# A minibinder against bacterial GDP-mannose pyrophosphatase

Target sequence: MKQENEKEILYRGNYLQLVKKQNWEWVERVNCSGVVMMLGMTAERKVILVEQYRVSLGKNVIEFPAGLVGDQDKAENLETAARREFLEETGYTAERWTLLMDGPPSAGMSSETVSIFLAEALKKVGAGGGDESEKITVHEVELSQVEEWLWTRRREGTAVDPKVYSGLYFLLAAKEPAPA

Starting binder, 94 residues: GEEEVRRAKRDKDLALIVRVKIRKALRKIKDPKIRAKLEELKAKVKELIHNINLFLSPASGESKIDEKPKIDPGDFRKVVEERRKELEEILKMA

The two are predicted to dock like this:
């Protein structure tokens, strides 16, 4: 008798659904196959961050650029979604893309995973700012100044996504190219 | 091969740049005839990007996509350039 292993949909919205299995409840996305987050730094060693108003929090949030996979085109894979989201949100293309890891951002609340990409050899090709439904501010912050900059934003009332610090770990751990 | 994949990734970046420019133009241009032409071009670029995505997606049966590309990968760059030139012509009308 294995019927208690069936997933039950408790509520289905247009973008999210609440589900239950064996007395455990969690949230799932309805219309995508994943989430990507992109870590980029310019040749001048400026970290590329974004800021946008999040209705669920009632405030602006500083994040690494991120977006949904396959929500606009089901043929899209993780890297091609990362390329698209990075360009649309920040105005940058990048020549090299490396998947660093994937993992759950909030395992107690959601089955979502986030795939974290490193973007290298950036080229600015536009202003960014997101698609028609988004208003995204692009921040280019010197790596040496970024911790102080984030601290100041937080004290001023801007939320900072904890994944910013996880991404900075990867960027700070990256080795400089060896001198010739 | 790896070279064809690298070319297709670059071709996708170029197509995305064209799409960003179309969206910017749609925010600024109010003429219904020009907007109709921009919307038609936007659909063509969406189809181009979709075909590039199909080529770049894994060949394995793990994907739920049962669609085959309609554009040969060797033609991606040519089609991107055609869409870019079409955009330039539409913007000259504005």
């Amino acid at each position: 008798m294995k019927q208690e292993n069936e997933k039950e949909i408790l509520y289905r919205g247009n973008y999210l659904q609440l589900v239950k299995k064996q007395n455990w409840e969690w949230v799932e996305r309805v219309n995508c196959s994943g989430v990507v987050m992109m870590l980029g730094m310019t040749a001048e060693r400026k970290v590329i961050l974004v800021e946008q108003y999040r209705v669920s929090l009632g405030k602006n949030v500083i994040e690494f650029p991120a977006g949904l996979v396959g929500d606009q085109d089901k043929a899209e894979n993780l890297e091609t979604a990362a390329r698209r989201e990075f360009l649309e949100e920040t105005g940058y293309t990048a020549e090299r893309w490396t998947l660093l890891m994937d993992g759950p951002p909030s395992a107690g609340m959601s089955s979502e995973t986030v795939s974290i990409f490193l973007a290298e050899a950036l080229k600015k090709v536009g202003a960014g700012g997101g698609d028609e439904s988004e208003k995204i501010t692009v921040h280019e912050v010197e790596l040496s100044q970024v911790e102080e900059w984030l601290w100041t934003r937080r004290r001023e009332g801007t939320a900072v996504d904890p994944k910013v610090y996880s991404g900075l770990y990867f960027l700070l751990a990256a080795k400089e190219p060896a001198p010739a | 091969g790896e070279e064809e994949v690298r070319r297709a990734k670059r071709d996708k970046d170029l197509a995305l740049i064209v799409r960003v420019k179309i969206r910017k133009a749609l925010r600024k241009i109010k003429d219904p005839k020009i907007r109709a032409k921009l919307e038609e071009l936007k659909a063509k670029v969406k189809e181009l990007i979709h075909n590039i995505n199909l080529f770049l997606s894994p060949a394995s049966g793990e994907s739920k996509i049962d669609e085959k590309p309609k554009i040969d990968p060797g033609d991606f760059r040519k089609v991107v350039e055609e869409r870019r030139k079409e955009l330039e012509e539409i913007l000259k009308m504005a």

The site on the pyrophosphatase centred on a helix bearing Glu79, Thr80, Arg83, Arg84, Leu87 and Glu88. Around it lay the Gln72–Asn77 loop, the Thr93–Glu95 strand, Val125 and the Gly130–Glu132 loop. The binder's first helix ran along the target helix, while its second mainly faced the Gln72–Asn77 loop.

All structures and shifts in binding were computational predictions, and none was checked by measurement. Each mutant was built on and compared with the reference, meaning the best design up to that point. Changes always refer to binder residues.

## The target's acidic loops

When Arg27 to Glu and Ile49 to Met were introduced, the predicted complex was far weaker, with no reliable binding pose. Arg27, in the first helix, had grazed target Asp131 and Glu132, and Ile49, in the second, had grazed target Asp73. A glutamate facing two acids may have been repelled, but the two changes were not tested apart.

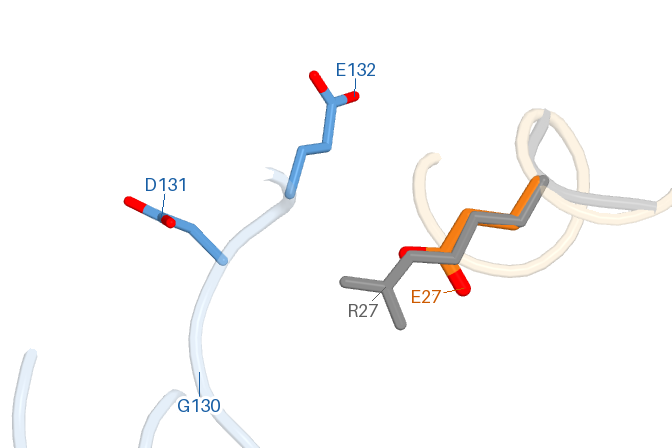
Arg27 to Glu, laid onto the reference pose near target Asp131 and Glu132, with the old side chain gray, the new one orange and target residues blue. Each close-up shows one of several predicted models, with close polar atoms joined by dashes; the discussion ignores those that don't recur across predictions.

After Asn53 to Arg, the binder was predicted to bind much more loosely, and its placement became uncertain. From the second helix, Asn53 had hydrogen-bonded to target Asp73 and rested against Ala75 and Glu76. Arginine would seem to suit these acids, so charge alone did not explain the loss.

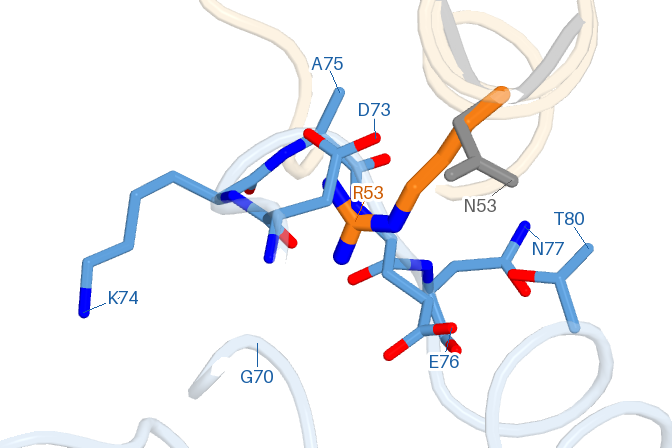
Asn53 to Arg, laid onto the reference pose beside target Asp73, Ala75 and Glu76.

## The target helix and its neighbours

For Lys12 to Glu with Leu56 to Gly, the computed effect on binding was strongly unfavorable, and no dependable pose emerged. Lys12, in the first helix, had formed a salt bridge with target Glu76 and hydrogen bonds with Thr80. Leu56, ending the second helix, had leaned on target Thr80 and bonded through its backbone to Asn77. Repulsion from Glu76 and lost packing were both plausible causes.

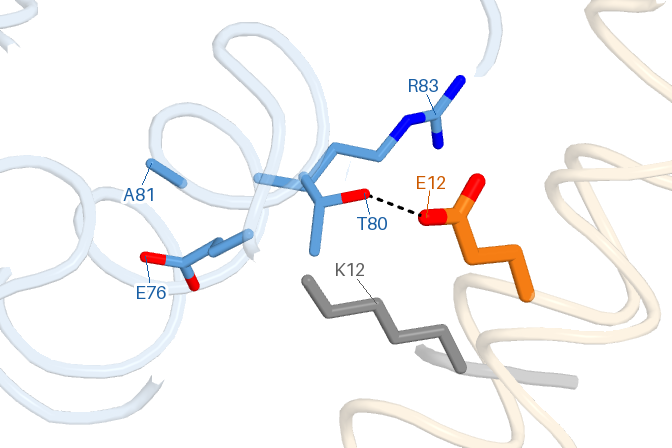
Lys12 to Glu, with target Glu76, Thr80 and Arg83.

With the reference as the baseline, Leu16 to Glu and Lys64 to Leu greatly raised predicted affinity. In the first helix, Leu16 had lain against target Arg84 and Leu87. Glu16 kept the Arg84 contact but sat near the like charges of Glu76 and Glu88, and binder Lys12 lost one hydrogen bond to Thr80. Loop position 64 had no lasting target contact in either form. The contacts did not account for the gain, and neither change could be credited alone. Both were carried forward in the new reference.

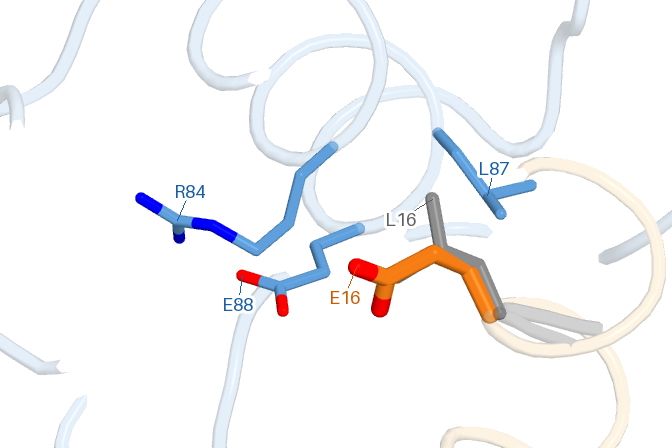
Leu16 to Glu, with target Arg84, Leu87 and Glu88.

In predicted binding, Asp13 to Arg with Glu16 to Asp made the binder far inferior to the reference, leaving its pose unresolved. Asp13, in the first helix, had formed a salt bridge with target Arg83 and touched Thr93. Arginine there would face a like charge, while the shorter Asp16 might reach target Arg84 less well.

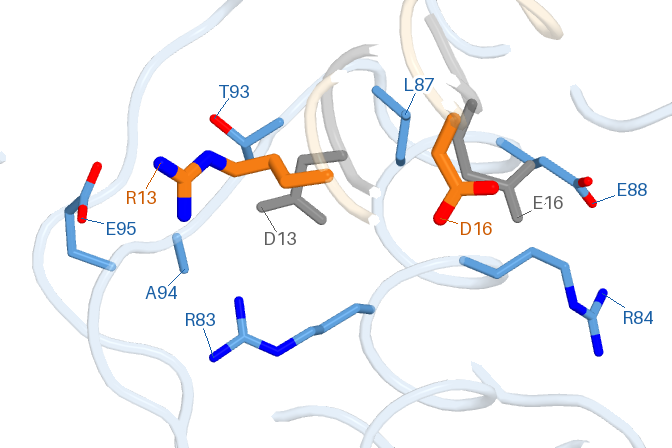
Asp13 to Arg and Glu16 to Asp, with target Arg83, Arg84, Glu88 and Thr93.

The mutant combining Glu16 to Met and Asn53 to Pro was predicted to be severely impaired and could not be placed with confidence. Methionine removed the charge beside target Arg84. Proline could not reproduce the hydrogen bond to target Asp73 and, lacking a backbone NH, may have distorted the second helix.

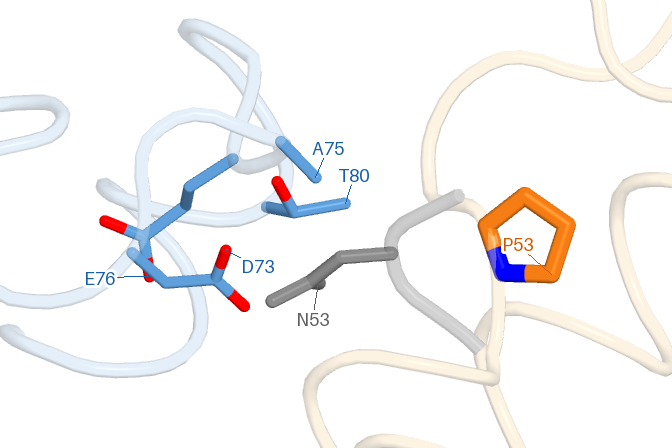
Asn53 to Pro, laid onto the reference pose near target Asp73, Ala75, Glu76 and Thr80.

When Asn53 to Arg was introduced again, now alongside Glu16 and Leu64, the modelled complex was far weaker and had no trustworthy pose. In this background too, arginine apparently could not replace the compact amide bonded to target Asp73.

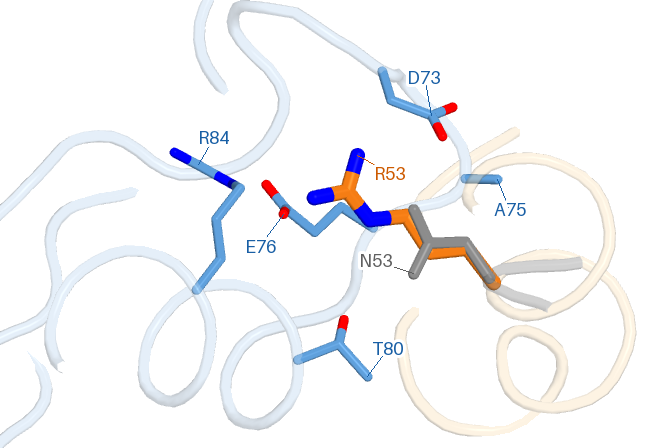
Asn53 to Arg, laid onto the reference pose with target Asp73, Glu76 and Arg84.

After Leu56 to Gln, the binder was expected to bind more loosely. The backbone hydrogen bond to target Asn77 survived, as it needs no particular side chain, but the packing against Thr80 disappeared. Elsewhere, binder Lys9 gained contact with target Glu79, and binder Arg23 bonded to the Gly130 backbone. These gains seemingly did not offset the loss of a nonpolar partner for Thr80.

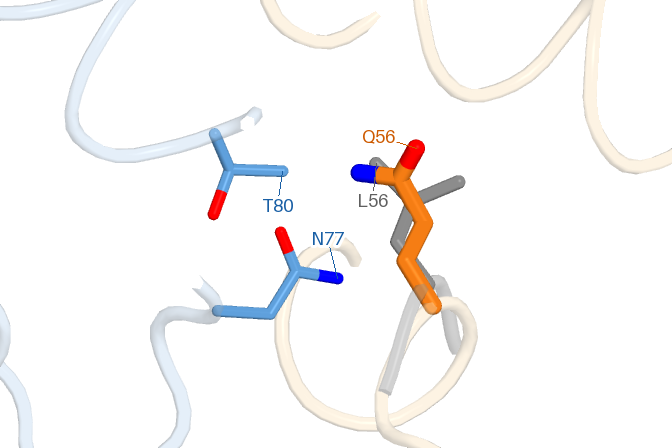
Leu56 to Gln, with target Asn77 and Thr80.

For Asp13 to Asn, the predicted effect was strongly unfavorable. The amide, nearly the same size as the acid, still touched target Thr93 but made no salt bridge with Arg83. Binder Lys12 also lost its bond to the target Thr80 backbone, and binder Ile17 its contact with Leu87. This single change suggested that the negative charge helped seat the whole first helix.

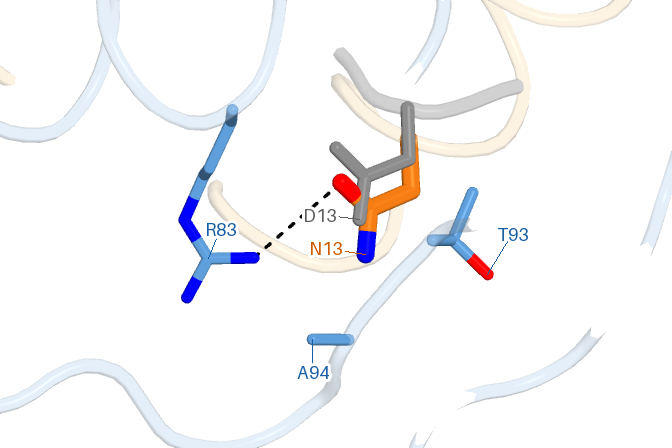
Asp13 to Asn, with target Arg83, Thr93 and Ala94.

Relative to the reference, Arg19 to Leu with Ile49 to Leu sharply lowered computed affinity. Arg19, in the first helix, had formed a salt bridge with target Glu88 despite lying near Arg84, whereas Leu19 held no stable contact. Position 49 only brushed target Asp73 before and after. The missing salt bridge was the likelier cause, although this pair did not isolate it.

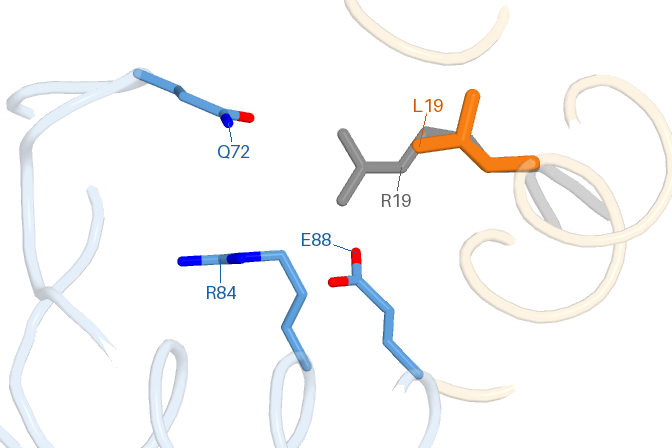
Arg19 to Leu, with target Gln72, Arg84 and Glu88.

## The margins of the site

Arg10 to Tyr with Asn53 to Asp made the binder far inferior to the reference in predicted binding, and no convincing pose was found. Tyrosine could not keep the salt bridge from first-helix Arg10 to target Glu95, and Asp53 would set an acid beside target Asp73 and Glu76. Either change could have been responsible.

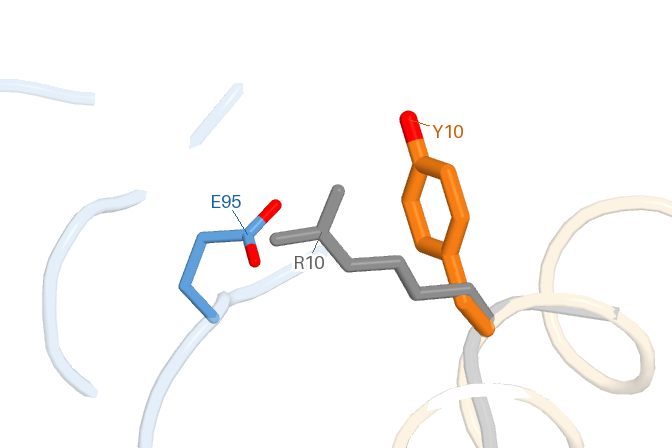
Arg10 to Tyr, laid onto the reference pose beside target Glu95.

The Leu54 to Val mutant was predicted to be about equivalent to the reference and was not kept. The shorter second-helix side chain only skimmed target Ala75, against which leucine had packed, while binder Lys9 gained contact with Glu79. The Ala75 contact appeared to contribute little.

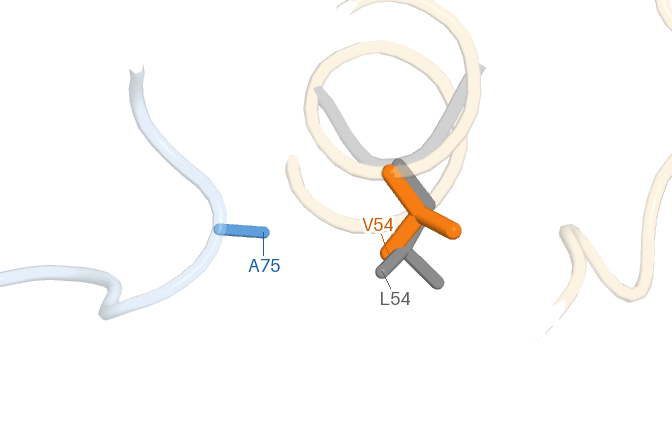
Leu54 to Val, with target Ala75.

When Asp72 to Gly was introduced, the predicted complex was essentially no different, and the reference stood. Neither residue at this binder loop position engaged the target consistently. Binder Arg19 no longer lay close to target Arg84, with no evident benefit.

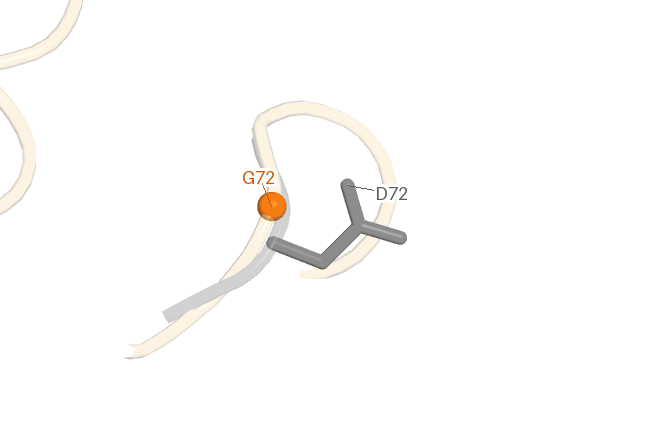
Asp72 to Gly, with no target residue near enough to be drawn.

## Along the binder's two helices

After Arg19 to Gln, the binder was predicted to bind much more loosely, and its pose became unreliable. Glutamine can donate hydrogen bonds but has no charge to pair with target Glu88. Together with the Leu19 mutant, this pointed to a need for the salt bridge rather than for polarity alone.

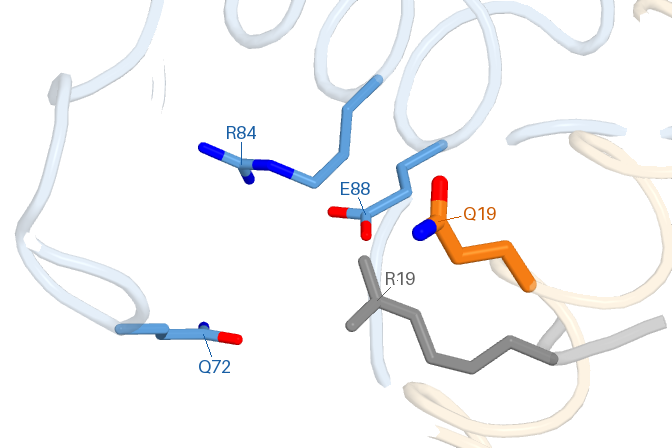
Arg19 to Gln, with target Gln72, Arg84 and Glu88.

For Lys12 to Tyr, the computed effect on binding was favorable. Tyrosine gave up the salt bridge with target Glu76, but kept the hydrogen bond to the Thr80 backbone and lay against both Thr80 and Arg83. Binder Val20 now met target Leu87, and binder Asn53 added a hydrogen bond to Thr80. Two like-charge approaches also vanished, binder Glu16 to target Glu76 and binder Arg19 to target Arg84. The broad ring probably fitted the target helix better than lysine had, and this mutant became the reference.

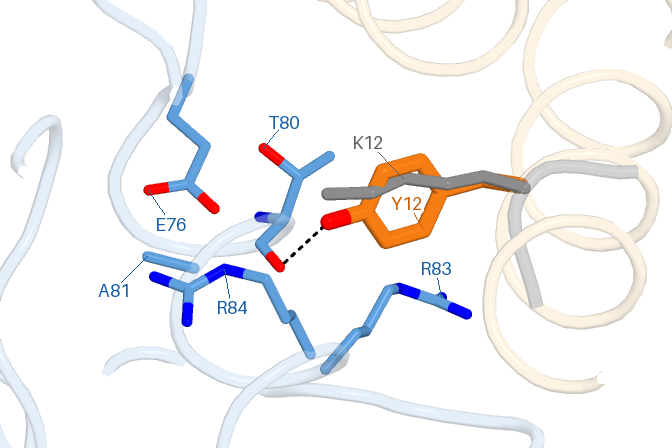
Lys12 to Tyr, with target Glu76, Thr80, Arg83 and Arg84.

Against this new baseline, Asn53 to Arg with Ser57 to Ala left predicted affinity about level. Arg53 traded hydrogen bonds to target Asp73 and Thr80 for salt bridges with Asp73 and Glu76, while approaching the like charge of Arg84. Loop position 57 stayed in faint contact with target Ala75 and Asn77. Tyr12, which no longer claimed Glu76, may have made arginine tolerable this time, but a role for Ala57 could not be excluded. Neither change was retained.

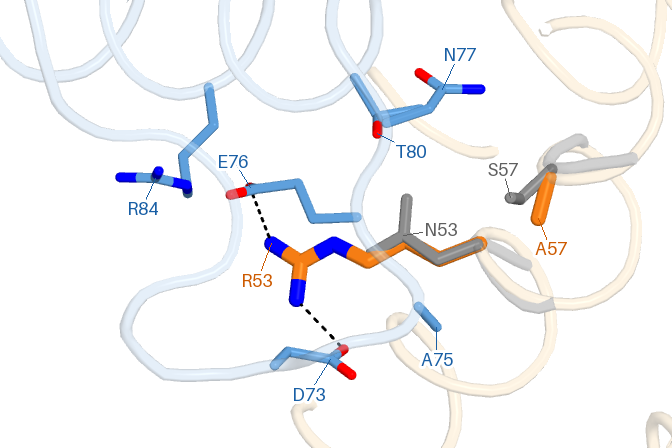
Asn53 to Arg and Ser57 to Ala, with target Asp73, Glu76, Asn77 and Arg84.

In predicted binding, Ile17 to Val with Ile34 to Val put the binder on par with the reference, which remained in place. Val17, in the first helix, still reached target Leu87 and Val125, so this hydrophobic patch apparently accepted a smaller branched residue. Position 34, in the second helix, had no persistent target contact either way.

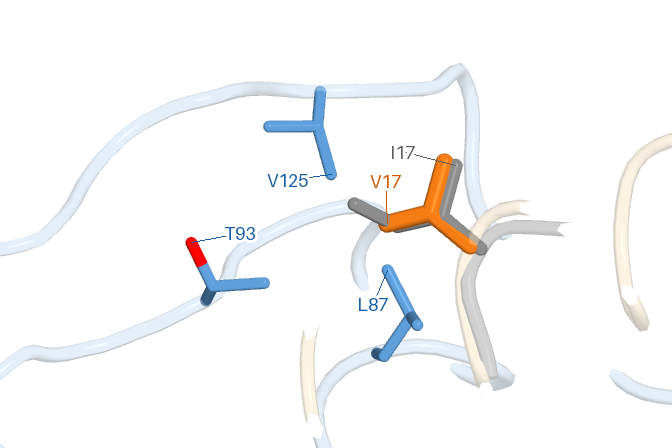
Ile17 to Val, with target Leu87, Thr93 and Val125.

The mutant carrying Glu16 to Gln and Asn53 to Trp was predicted to be impaired. Gln16 stayed against target Arg84 and shed the like-charge approach to Glu88. Trp53 covered target Asp73, Ala75, Glu76 and Thr80 but made neither of the asparagine's hydrogen bonds. Binder His50 and Leu54 also stopped packing against target Asp73 and Ala75, respectively. The bulky ring may have displaced these neighbours, though the loss of charge at position 16 could have contributed.

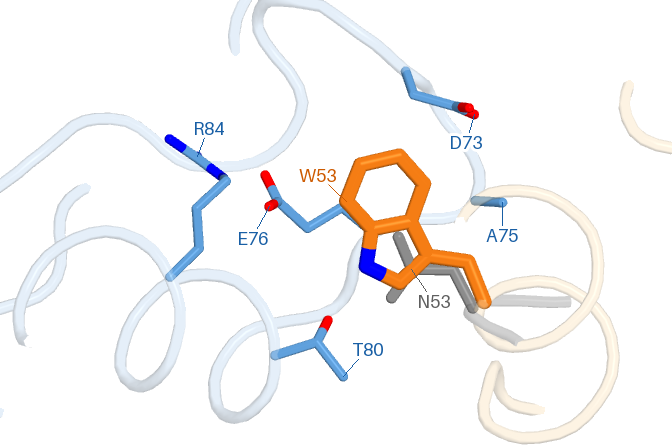
Asn53 to Trp, with target Asp73, Ala75, Glu76 and Thr80.

## The interface as a whole

The best design carried Lys12 to Tyr, Leu16 to Glu and Lys64 to Leu. It was predicted to bind far better than the starting binder, and its interface was modelled with confidence.

Final sequence: GEEEVRRAKRDYDLAEIVRVKIRKALRKIKDPKIRAKLEELKAKVKELIHNINLFLSPASGESLIDEKPKIDPGDFRKVVEERRKELEEILKMA

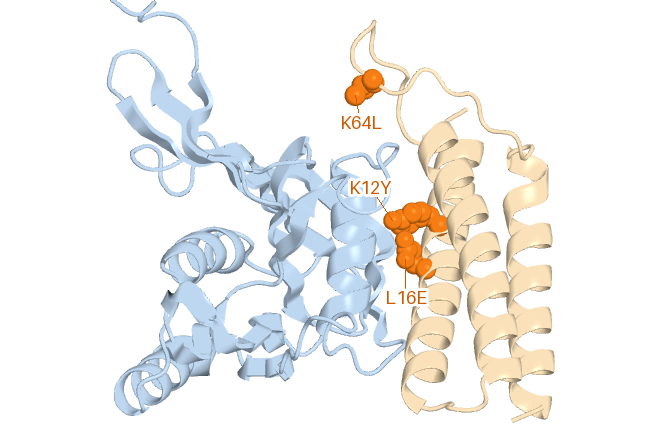
The final complex, with the target pale blue, the binder pale orange and side chains differing from the start as orange spheres.

The predictions favored a first helix with charges matched to the target helix: an acid at binder position 13 for target Arg83 and an arginine at 19 for Glu88. Neutral amides served poorly at both. Tyrosine at 12, lying across target Thr80 and Arg83, was preferred to lysine, and a branched hydrophobe at 17 suited Leu87 and Val125. Glu16 with Leu64 was favored as a pair, for unclear reasons. Binder Lys9 and Arg10 added salt bridges to target Glu79 and Glu95, although their individual worth was not established.

On the second helix, the models favored a compact hydrogen-bonding asparagine at 53 for target Asp73 and Thr80, and leucine over glutamine at 56. Arginine at 53 was tolerated only alongside Tyr12 and Ala57, and positions 34, 54 and 72 accepted smaller residues. Overall, the predictions argued against neutralizing positions 13 or 19 and, less firmly because other changes came with them, against acids at 12, 27 or 53 and proline or tryptophan at 53.